Shaping a nanobody against an archaeal ArsR family regulator

The target was an ArsR family transcriptional regulator from a Candidatus Woesearchaeota archaeon, possibly just one domain of the protein.

Its sequence was: MANKSLFLKIFGDSPLLRVLDFFMVYEDFDYSMVDIARNSGVGYSTLKIFWKNLVKHKIVVQTRTIGKAKLYKLNKQNPIVQQFRKLYWTTTKKETEKQLKQKVKART

The starting binder was a nanobody of 113 residues: DVQLVESGGGLVQPGGSLRLSCAASESIRTIAQLAWYRQGPGEQRELVAVIFGNGDQVYADSVKGRFTISRDNAKNMVYLLMSNLRPEDTAVYYCNRLNEKPWGQGTQVTVSS

A model of the two together, with the target as the first chain:
């Protein structure tokens, strides 16, 4: 898949990191687990493996319930999340600044 | 795959302004970086400006202070506002997800008296 973020290209393309990558871009909205799995490209059963730990450690928080669906959002007040967000955007900006110093050919 | 279609190019005089548009076939809210590139005659394609998912922007030194990249997530649009244009800005301009295939056809900008 040619559309990986710069973060995933540098640190690896794991299910956990795909979900965190999704939340860095989608930080202003809440989502169901089904929507999180779909938008991050992670199987729902795979998401369930690590989701409880993300909730337990308050990386994500439940915001509301619509019908039977619980919605979740990135917990930007958590210091761990704050440091991860800094890492994410620092990584992305540094790689982009490197590319700006190079004449970049289209990738094959 | 997201398709990105560039438009808004044209002929302008030096010192003029132009706004390029990039229409996306899918939601851009999930795209961490969106960029404008340009390719001048006989030149390699070069990165001009990037807008990140958090709203931050980065520019090539040659366009800082003259070009502004923006995005409209509701309309699935990316823009490049170019002001104080110079003949050196003449190029085909491309919108892309940071050097990812496929590339669009681009939109021609020509700065000439």
């Amino acid at each position: 898949m040619a559309n990986k973020s710069l973060f995933l290209k540098i640190f690896g393309d794991s299910p956990l990191l795909r979900v965190l990558d999704f939340f860095m871009v989608y930080e202003d909205f809440d989502y169901s687990m089904v929507d999180i799995a779909r938008n991050s490209g992670v199987g729902y059963s795979t998401l369930k493996i690590f989701w409880k730990n993300l909730v337990k450690h308050k990386i994500v928080v439940q915001t509301r319930t619509i019908g039977k669906a619980k919605l979740y959002k990135l917990n930007k007040q958590n210091p761990i999340v704050q440091q991860f967000r800094k890492l994410y955007w620092t990584t992305t900006k540094k790689e982009t600044e490197k590319q700006l110093k190079q004449k970049v050919k289209a990738r094959t | 795959d997201v398709q990105l279609v560039e438009s808004g190019g044209g002929l302008v005089q030096p010192g003029g302004s132009l706004r390029l548009s990039c229409a996306a076939s899918e939601s851009i809210r999930t795209i961490a970086q969106l960029a404008w590139y340009r390719q001048g005659p006989g030149e390699q394609r070069e990165l001009v400006a990037v807008i990140f998912g958090n709203g931050d922007q980065v520019y090539a030194d040659s366009v800082k202070g003259r070009f502004t990249i923006s995005r409209d997530n509701a309309k699935n649009m990316v823009y490049l506002l170019m002001s104080n244009l110079r003949p050196e800005d003449t190029a085909v301009y491309y919108c892309n997800r940071l050097n990812e295939k496929p590339w669009g056809q681009g939109t021609q900008v020509t700065v000439s008296s």

The site lay mainly along a target helix running through Trp89, Thr92, Lys93, Thr96, Gln99 and Leu100, together with the region around Tyr26 and a stretch near the N-terminus. In the starting model, the binder's CDR2 lay against the helix, CDR1 reached Tyr26 and Phe29, and CDR3 approached Asn3 and Leu6. Every structure and outcome here was computed, and none was measured.

Each variant was compared with the parent sequence, meaning the best design up to that point. Substitutions always refer to the binder, which is numbered sequentially rather than by an antibody scheme.

We begin with G53E + R97F + K101Q, which was predicted to be harmful. In the parent, Gly53 of CDR2 grazed the target's Trp89, while in CDR3 Arg97 met the target's Asn3 and Lys101 had no steady partner. The variant could not be placed reliably, so no single substitution could be blamed.

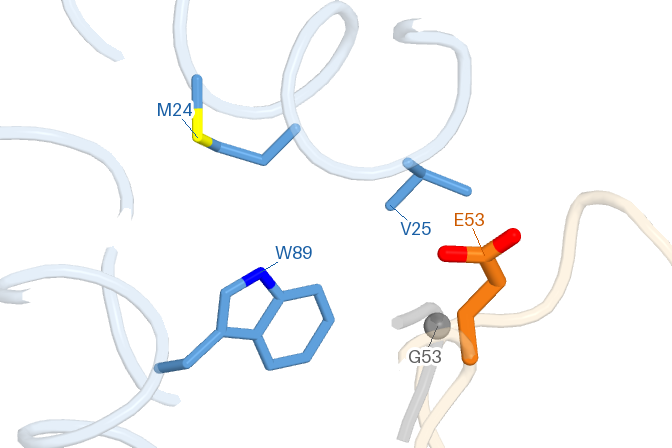
G53E is shown near target Met24, Val25 and Trp89, with the old side chain gray, the new one orange and target residues blue, as in all the close-ups. Only one of the repeated predictions is pictured each time, with dashes for its possible hydrogen bonds; the text goes by what most predictions agree on, which may be fewer bonds.

V50I + N54W scored below the parent sequence. These CDR2 positions had rested against the target's Thr96 and Trp89, respectively. Both side chains grew and may have crowded the helix, but no dependable model emerged to show it.

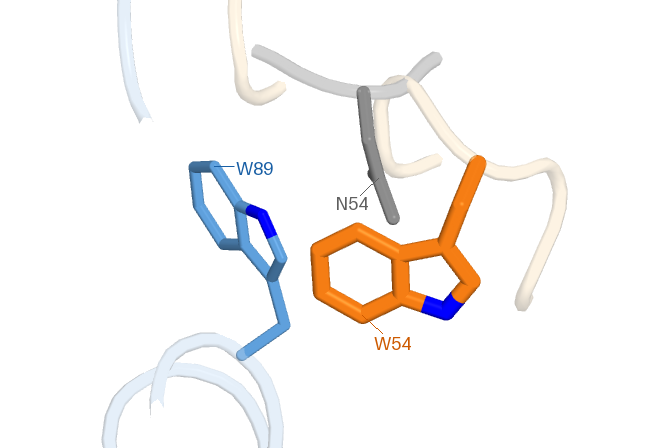
N54W is shown beside target Trp89.

With T30H + F52I, predicted binding was improved. In CDR1, Thr30 had touched only the target's Tyr26, whereas histidine also reached Phe29, plausibly because its flat ring suited aromatic neighbors. In CDR2, Phe52 had spanned the target's Trp89, Thr92, Lys93 and Thr96, and isoleucine kept just Thr92 and Lys93, so a wider reach was not necessarily better. The pair was carried forward with shared credit.

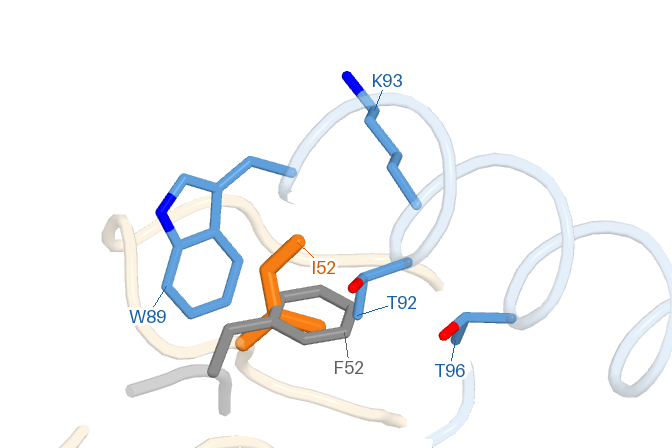
F52I is shown with target Trp89, Thr92, Lys93 and Thr96.

I52L + N54D + N99F reduced predicted binding. Leu52 kept the target's Lys93 but lost Thr92, Asp54 stayed against Trp89, and Phe99 in CDR3 traded a faint touch on Asn3 for contact with Gln99. The whole binder shifted, bringing its Ala32 to the target's Val25 and taking its Leu98 off Leu6. The new contacts apparently did not repay the losses.

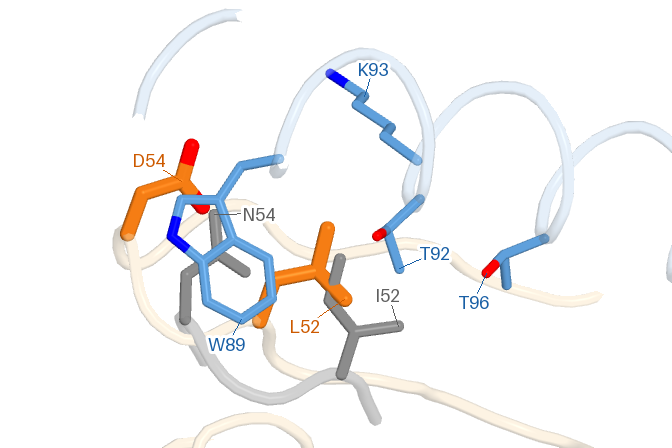
I52L and N54D are shown with target Trp89, Thr92, Lys93 and Thr96.

V58I was predicted to be harmless, and was not kept. This CDR2 valine lay against the target's Thr96, Glu97 and Leu100. Isoleucine added Lys93, but the binder's Asp56 lost its close packing with that lysine, so the two effects may have canceled.

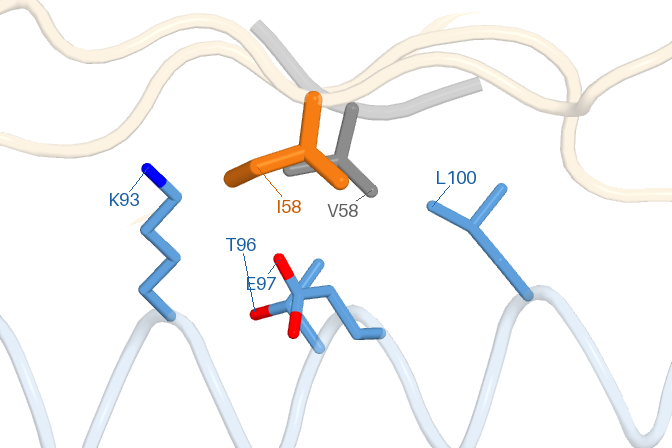
V58I is shown with target Lys93, Thr96, Glu97 and Leu100.

H30T + D56E scored below the parent. Returning to threonine gave up the target's Phe29, while Glu56 in CDR2 preserved the salt bridge to Lys93 but lost aspartate's packing against it. The result fitted a useful role for the histidine ring, without isolating it.

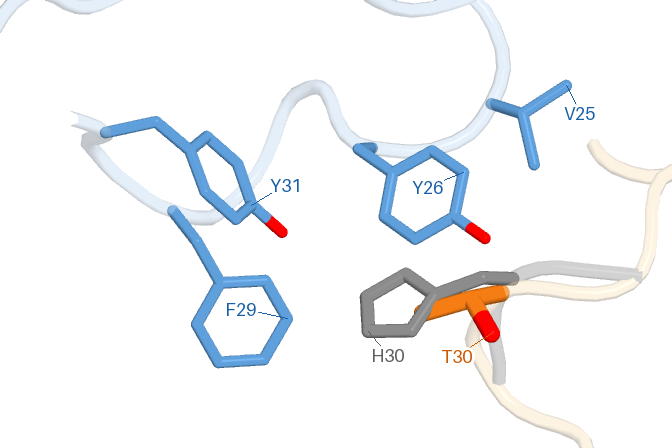
H30T is shown with target Val25, Tyr26, Phe29 and Tyr31.

For I52V + G53Y + N99Q, predicted binding was sharply reduced. Valine shortened the side chain that met the target's Thr92 and Lys93, tyrosine added a large ring near Trp89, and glutamine lengthened a residue that had only brushed Asn3. With no trustworthy placement, the cause remained open.

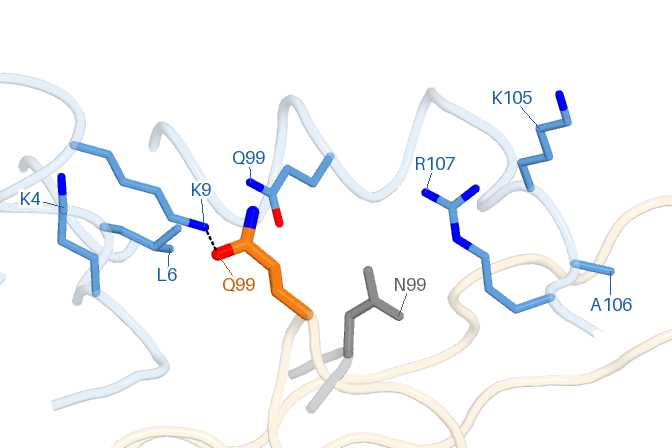
N99Q is shown with target residues including Leu6, Lys9 and Gln99.

H30D + A32L + I52W was predicted to be very harmful, and its binding mode was uncertain. Aspartate replaced the ring beside the target's Tyr26 and Phe29 with a negative charge. Meanwhile Ala32 of CDR1, against Trp89, and Ile52, against Thr92 and Lys93, both grew. Either the lost ring or the combined bulk could have been responsible.

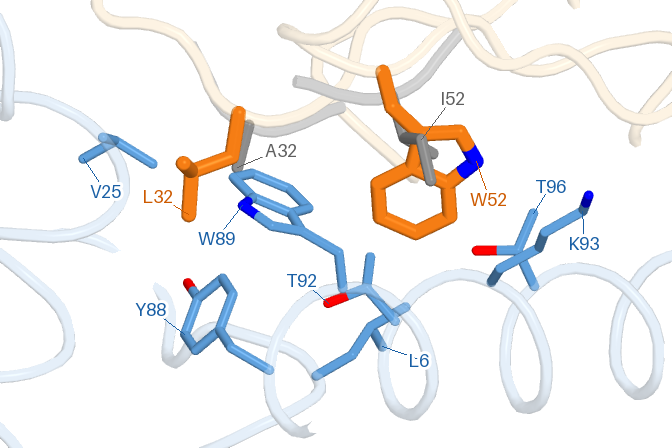
I52W and A32L, with the variant laid onto the earlier design's pose, are shown near target Trp89, Thr92 and Lys93.

A32G + V58A reduced predicted binding. Gly32 only skimmed the target's Val25 and Trp89, and Ala58 hardly reached Thr96, Glu97 and Leu100. Trimming both side chains probably left too little nonpolar surface against the helix.

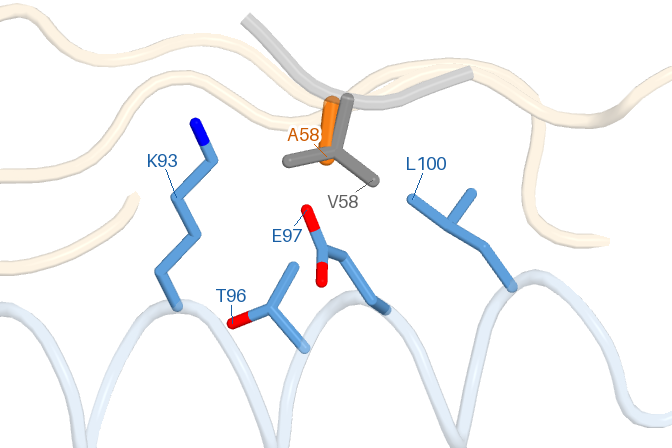
V58A is shown with target Lys93, Thr96, Glu97 and Leu100.

Y59F left predicted binding essentially unchanged, and the tyrosine stayed. Either ring at this CDR2 position made only glancing contact with the target's Leu100, suggesting that the hydroxyl mattered little.

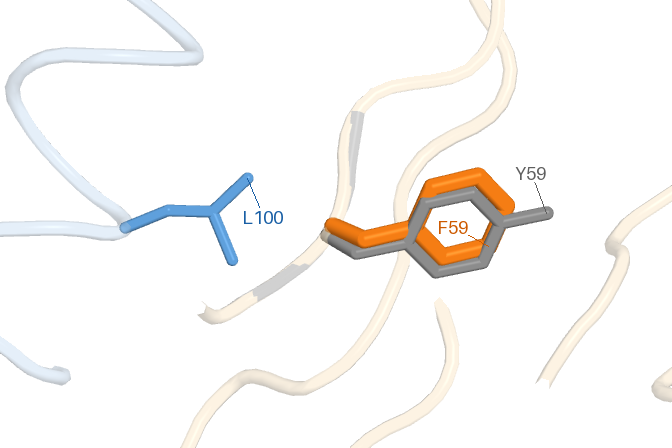
Y59F is shown beside target Leu100.

G53D + N99Y scored far below the parent. The original residues had only lightly touched the target's Trp89 and Asn3. A charge beside the tryptophan may have been costly, as may a ring at position 99, but the model was too uncertain to say.

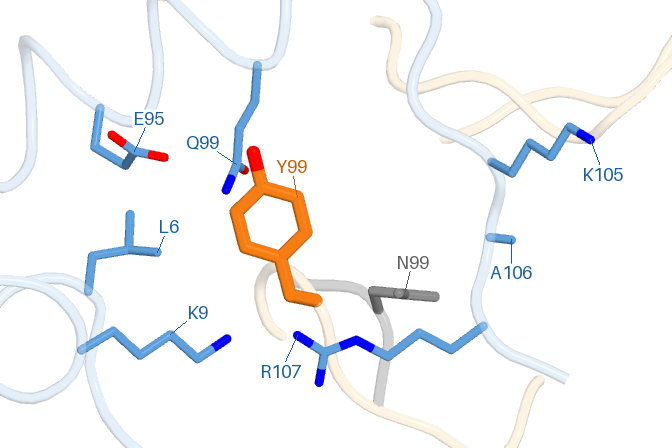
N99Y, with the variant laid onto the earlier design's pose, is shown near target Leu6, Lys9, Glu95 and Gln99.

L98Y was predicted to be harmless, and was not adopted. This CDR3 position exchanged nonpolar contact with the target's Leu6 for a hydrogen bond to Gln99, apparently an even trade.

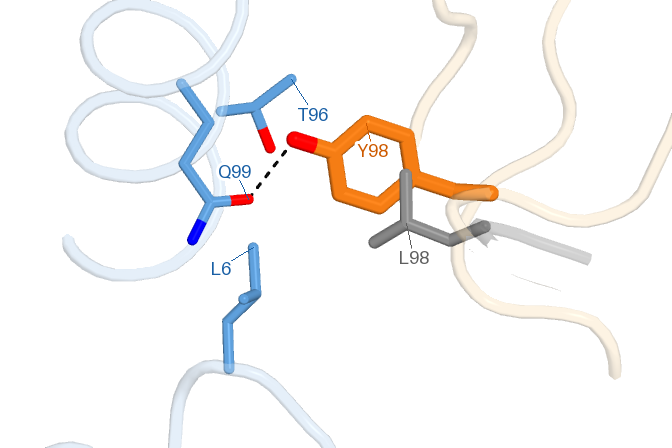
L98Y is shown with target Leu6, Thr96 and Gln99.

Predicted binding was greatly reduced by N54V + N99E. The asparagines had sat against the target's Trp89 and at the edge of Asn3, respectively. No reliable complex was obtained, so the contacts offered no explanation.

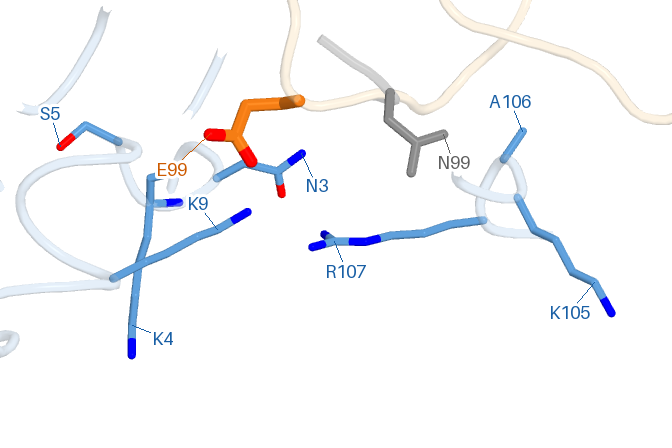
N99E, with the variant laid onto the earlier design's pose, is shown near target Asn3, Lys4, Ser5 and Lys9.

G53I was predicted to be helpful. Where glycine had scarcely reached the target's Trp89, isoleucine settled against it. The binder's His30 gained Val25 and its Gln33 moved from Thr92 to Leu6, while its Asp56 lost the salt bridge to Lys93. A branched hydrocarbon probably suited the tryptophan's nonpolar face, whereas the acids and tyrosine tried here had appeared only in combinations that scored lower. This variant became the parent sequence.

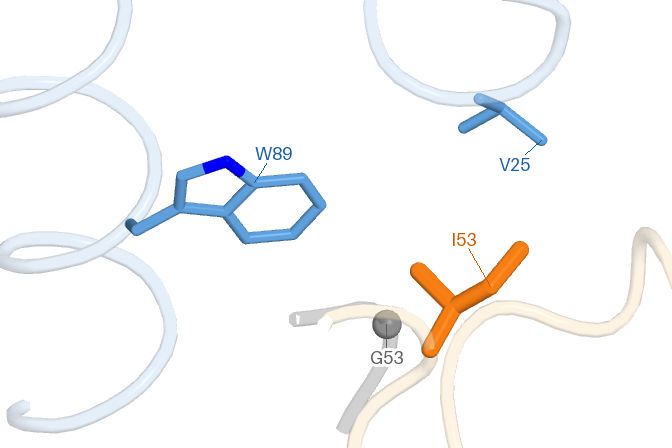
G53I is shown with target Val25 and Trp89.

Q33G + V58Q + Y59S scored far below that parent and had no dependable placement. It removed the CDR1 side chain touching the target's Leu6, put a polar group where valine had met Lys93, Thr96, Glu97 and Leu100, and took away the ring near Leu100. Several supports may have gone at once.

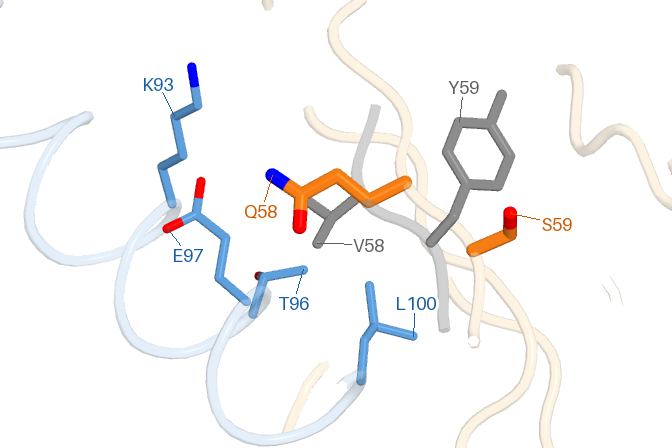
V58Q and Y59S are shown with target Lys93, Thr96, Glu97 and Leu100.

A32L + V58L + L98F improved predicted binding. Ala32 had no steady contact in this parent, but leucine reached the target's Trp89 and Thr92. Leu58 kept Lys93 and Thr96 while giving up Glu97 and Leu100. Phe98 lay along Glu95, Thr96 and Gln99, where leucine had merely brushed Leu6 and Gln99.

The binder's Ile52 lost Thr92, but its Gln33 left Leu6 and formed hydrogen bonds to the Thr92 backbone and to Thr96. Together, these substitutions seemed to seat the binder more closely on the helix, and all three were carried forward. Leucine at position 32 was therefore acceptable in this setting, despite its earlier appearance in a lower-scoring variant.

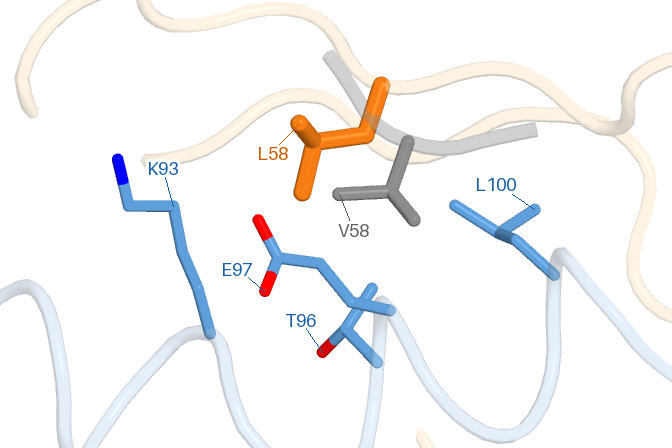
V58L is shown with target Lys93, Thr96, Glu97 and Leu100.

L58Y + F98S was predicted to be harmful. Tyr58 retained the target's Lys93 and Thr96, but Ser98 held none of phenylalanine's contacts. The binder shifted, and its Leu32 and Gln33 came off Thr92 as Ile52 returned to it. Losing the ring at position 98 was the likelier cause, though it was not tested alone.

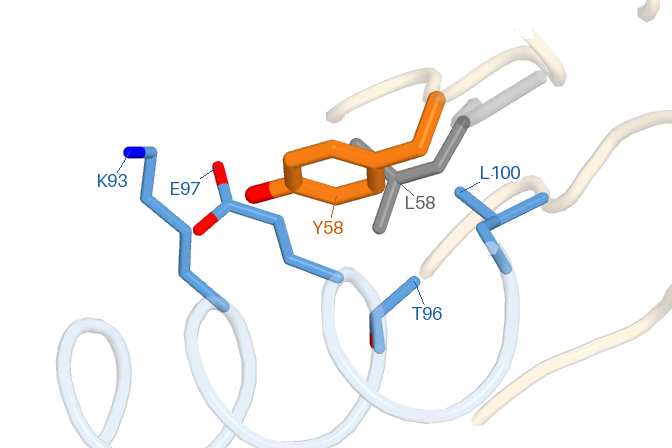
L58Y is shown with target Lys93, Thr96, Glu97 and Leu100.

L32A scored below the parent. Alanine lost the target's Trp89 and Thr92 and only grazed Val25. Although the binder's Leu58 gained Glu97, its Gln33 lost the bond to the Thr92 backbone, Ile53 lost Val25, and Phe98 lost Glu95. This reversal isolated the value of Leu32, which seemed to steady its neighbors as well as filling space.

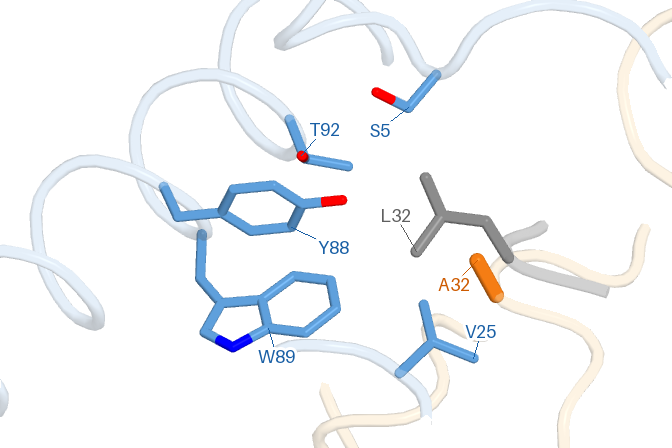
L32A is shown with target residues including Val25, Trp89 and Thr92.

With D56E, predicted binding was about unchanged, and aspartate was retained. In this parent, Asp56 again formed a salt bridge to the target's Lys93, and glutamate kept it while adding some packing. That pointed toward His30 as the reason H30T + D56E had scored lower, although the parents differed.

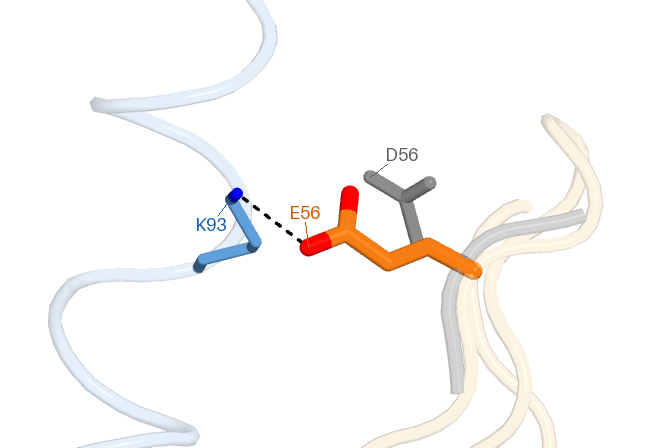
D56E is shown beside target Lys93.

The best design overall carried T30H + A32L + F52I + G53I + V58L + L98F. It scored far above the starting nanobody, with a moderately confident predicted interface.

Its sequence was: DVQLVESGGGLVQPGGSLRLSCAASESIRHILQLAWYRQGPGEQRELVAVIIINGDQLYADSVKGRFTISRDNAKNMVYLLMSNLRPEDTAVYYCNRFNEKPWGQGTQVTVSS

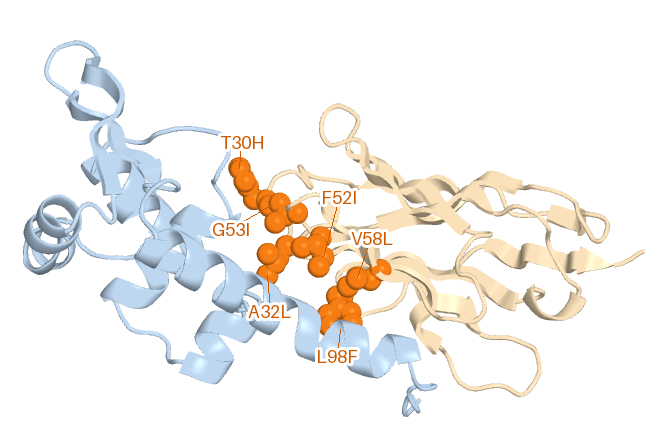
The whole final complex is shown with the target pale blue, the binder pale orange and side chains that differ from the start as orange spheres.

So what did this target want? The predictions favored nonpolar side chains around its Trp89, most clearly the binder's Leu32 and Ile53, each supported by a single substitution, with Ile52 alongside. They also favored a histidine at binder position 30, near the target's Val25 and Tyr26. Along the helix, the preferred arrangement had the binder's Gln33 hydrogen bonded to Thr92 and Thr96, a medium aliphatic residue at position 58, and Phe98 against Glu95, Thr96 and Gln99. Either acid at position 56 could pair with the target's Lys93.

The predictions argued against shrinking binder position 32. On the weaker evidence of combined substitutions, they also disfavored trimming positions 33, 58 and 98, placing an acid at 30 or 53, and replacing Asn54 or Asn99.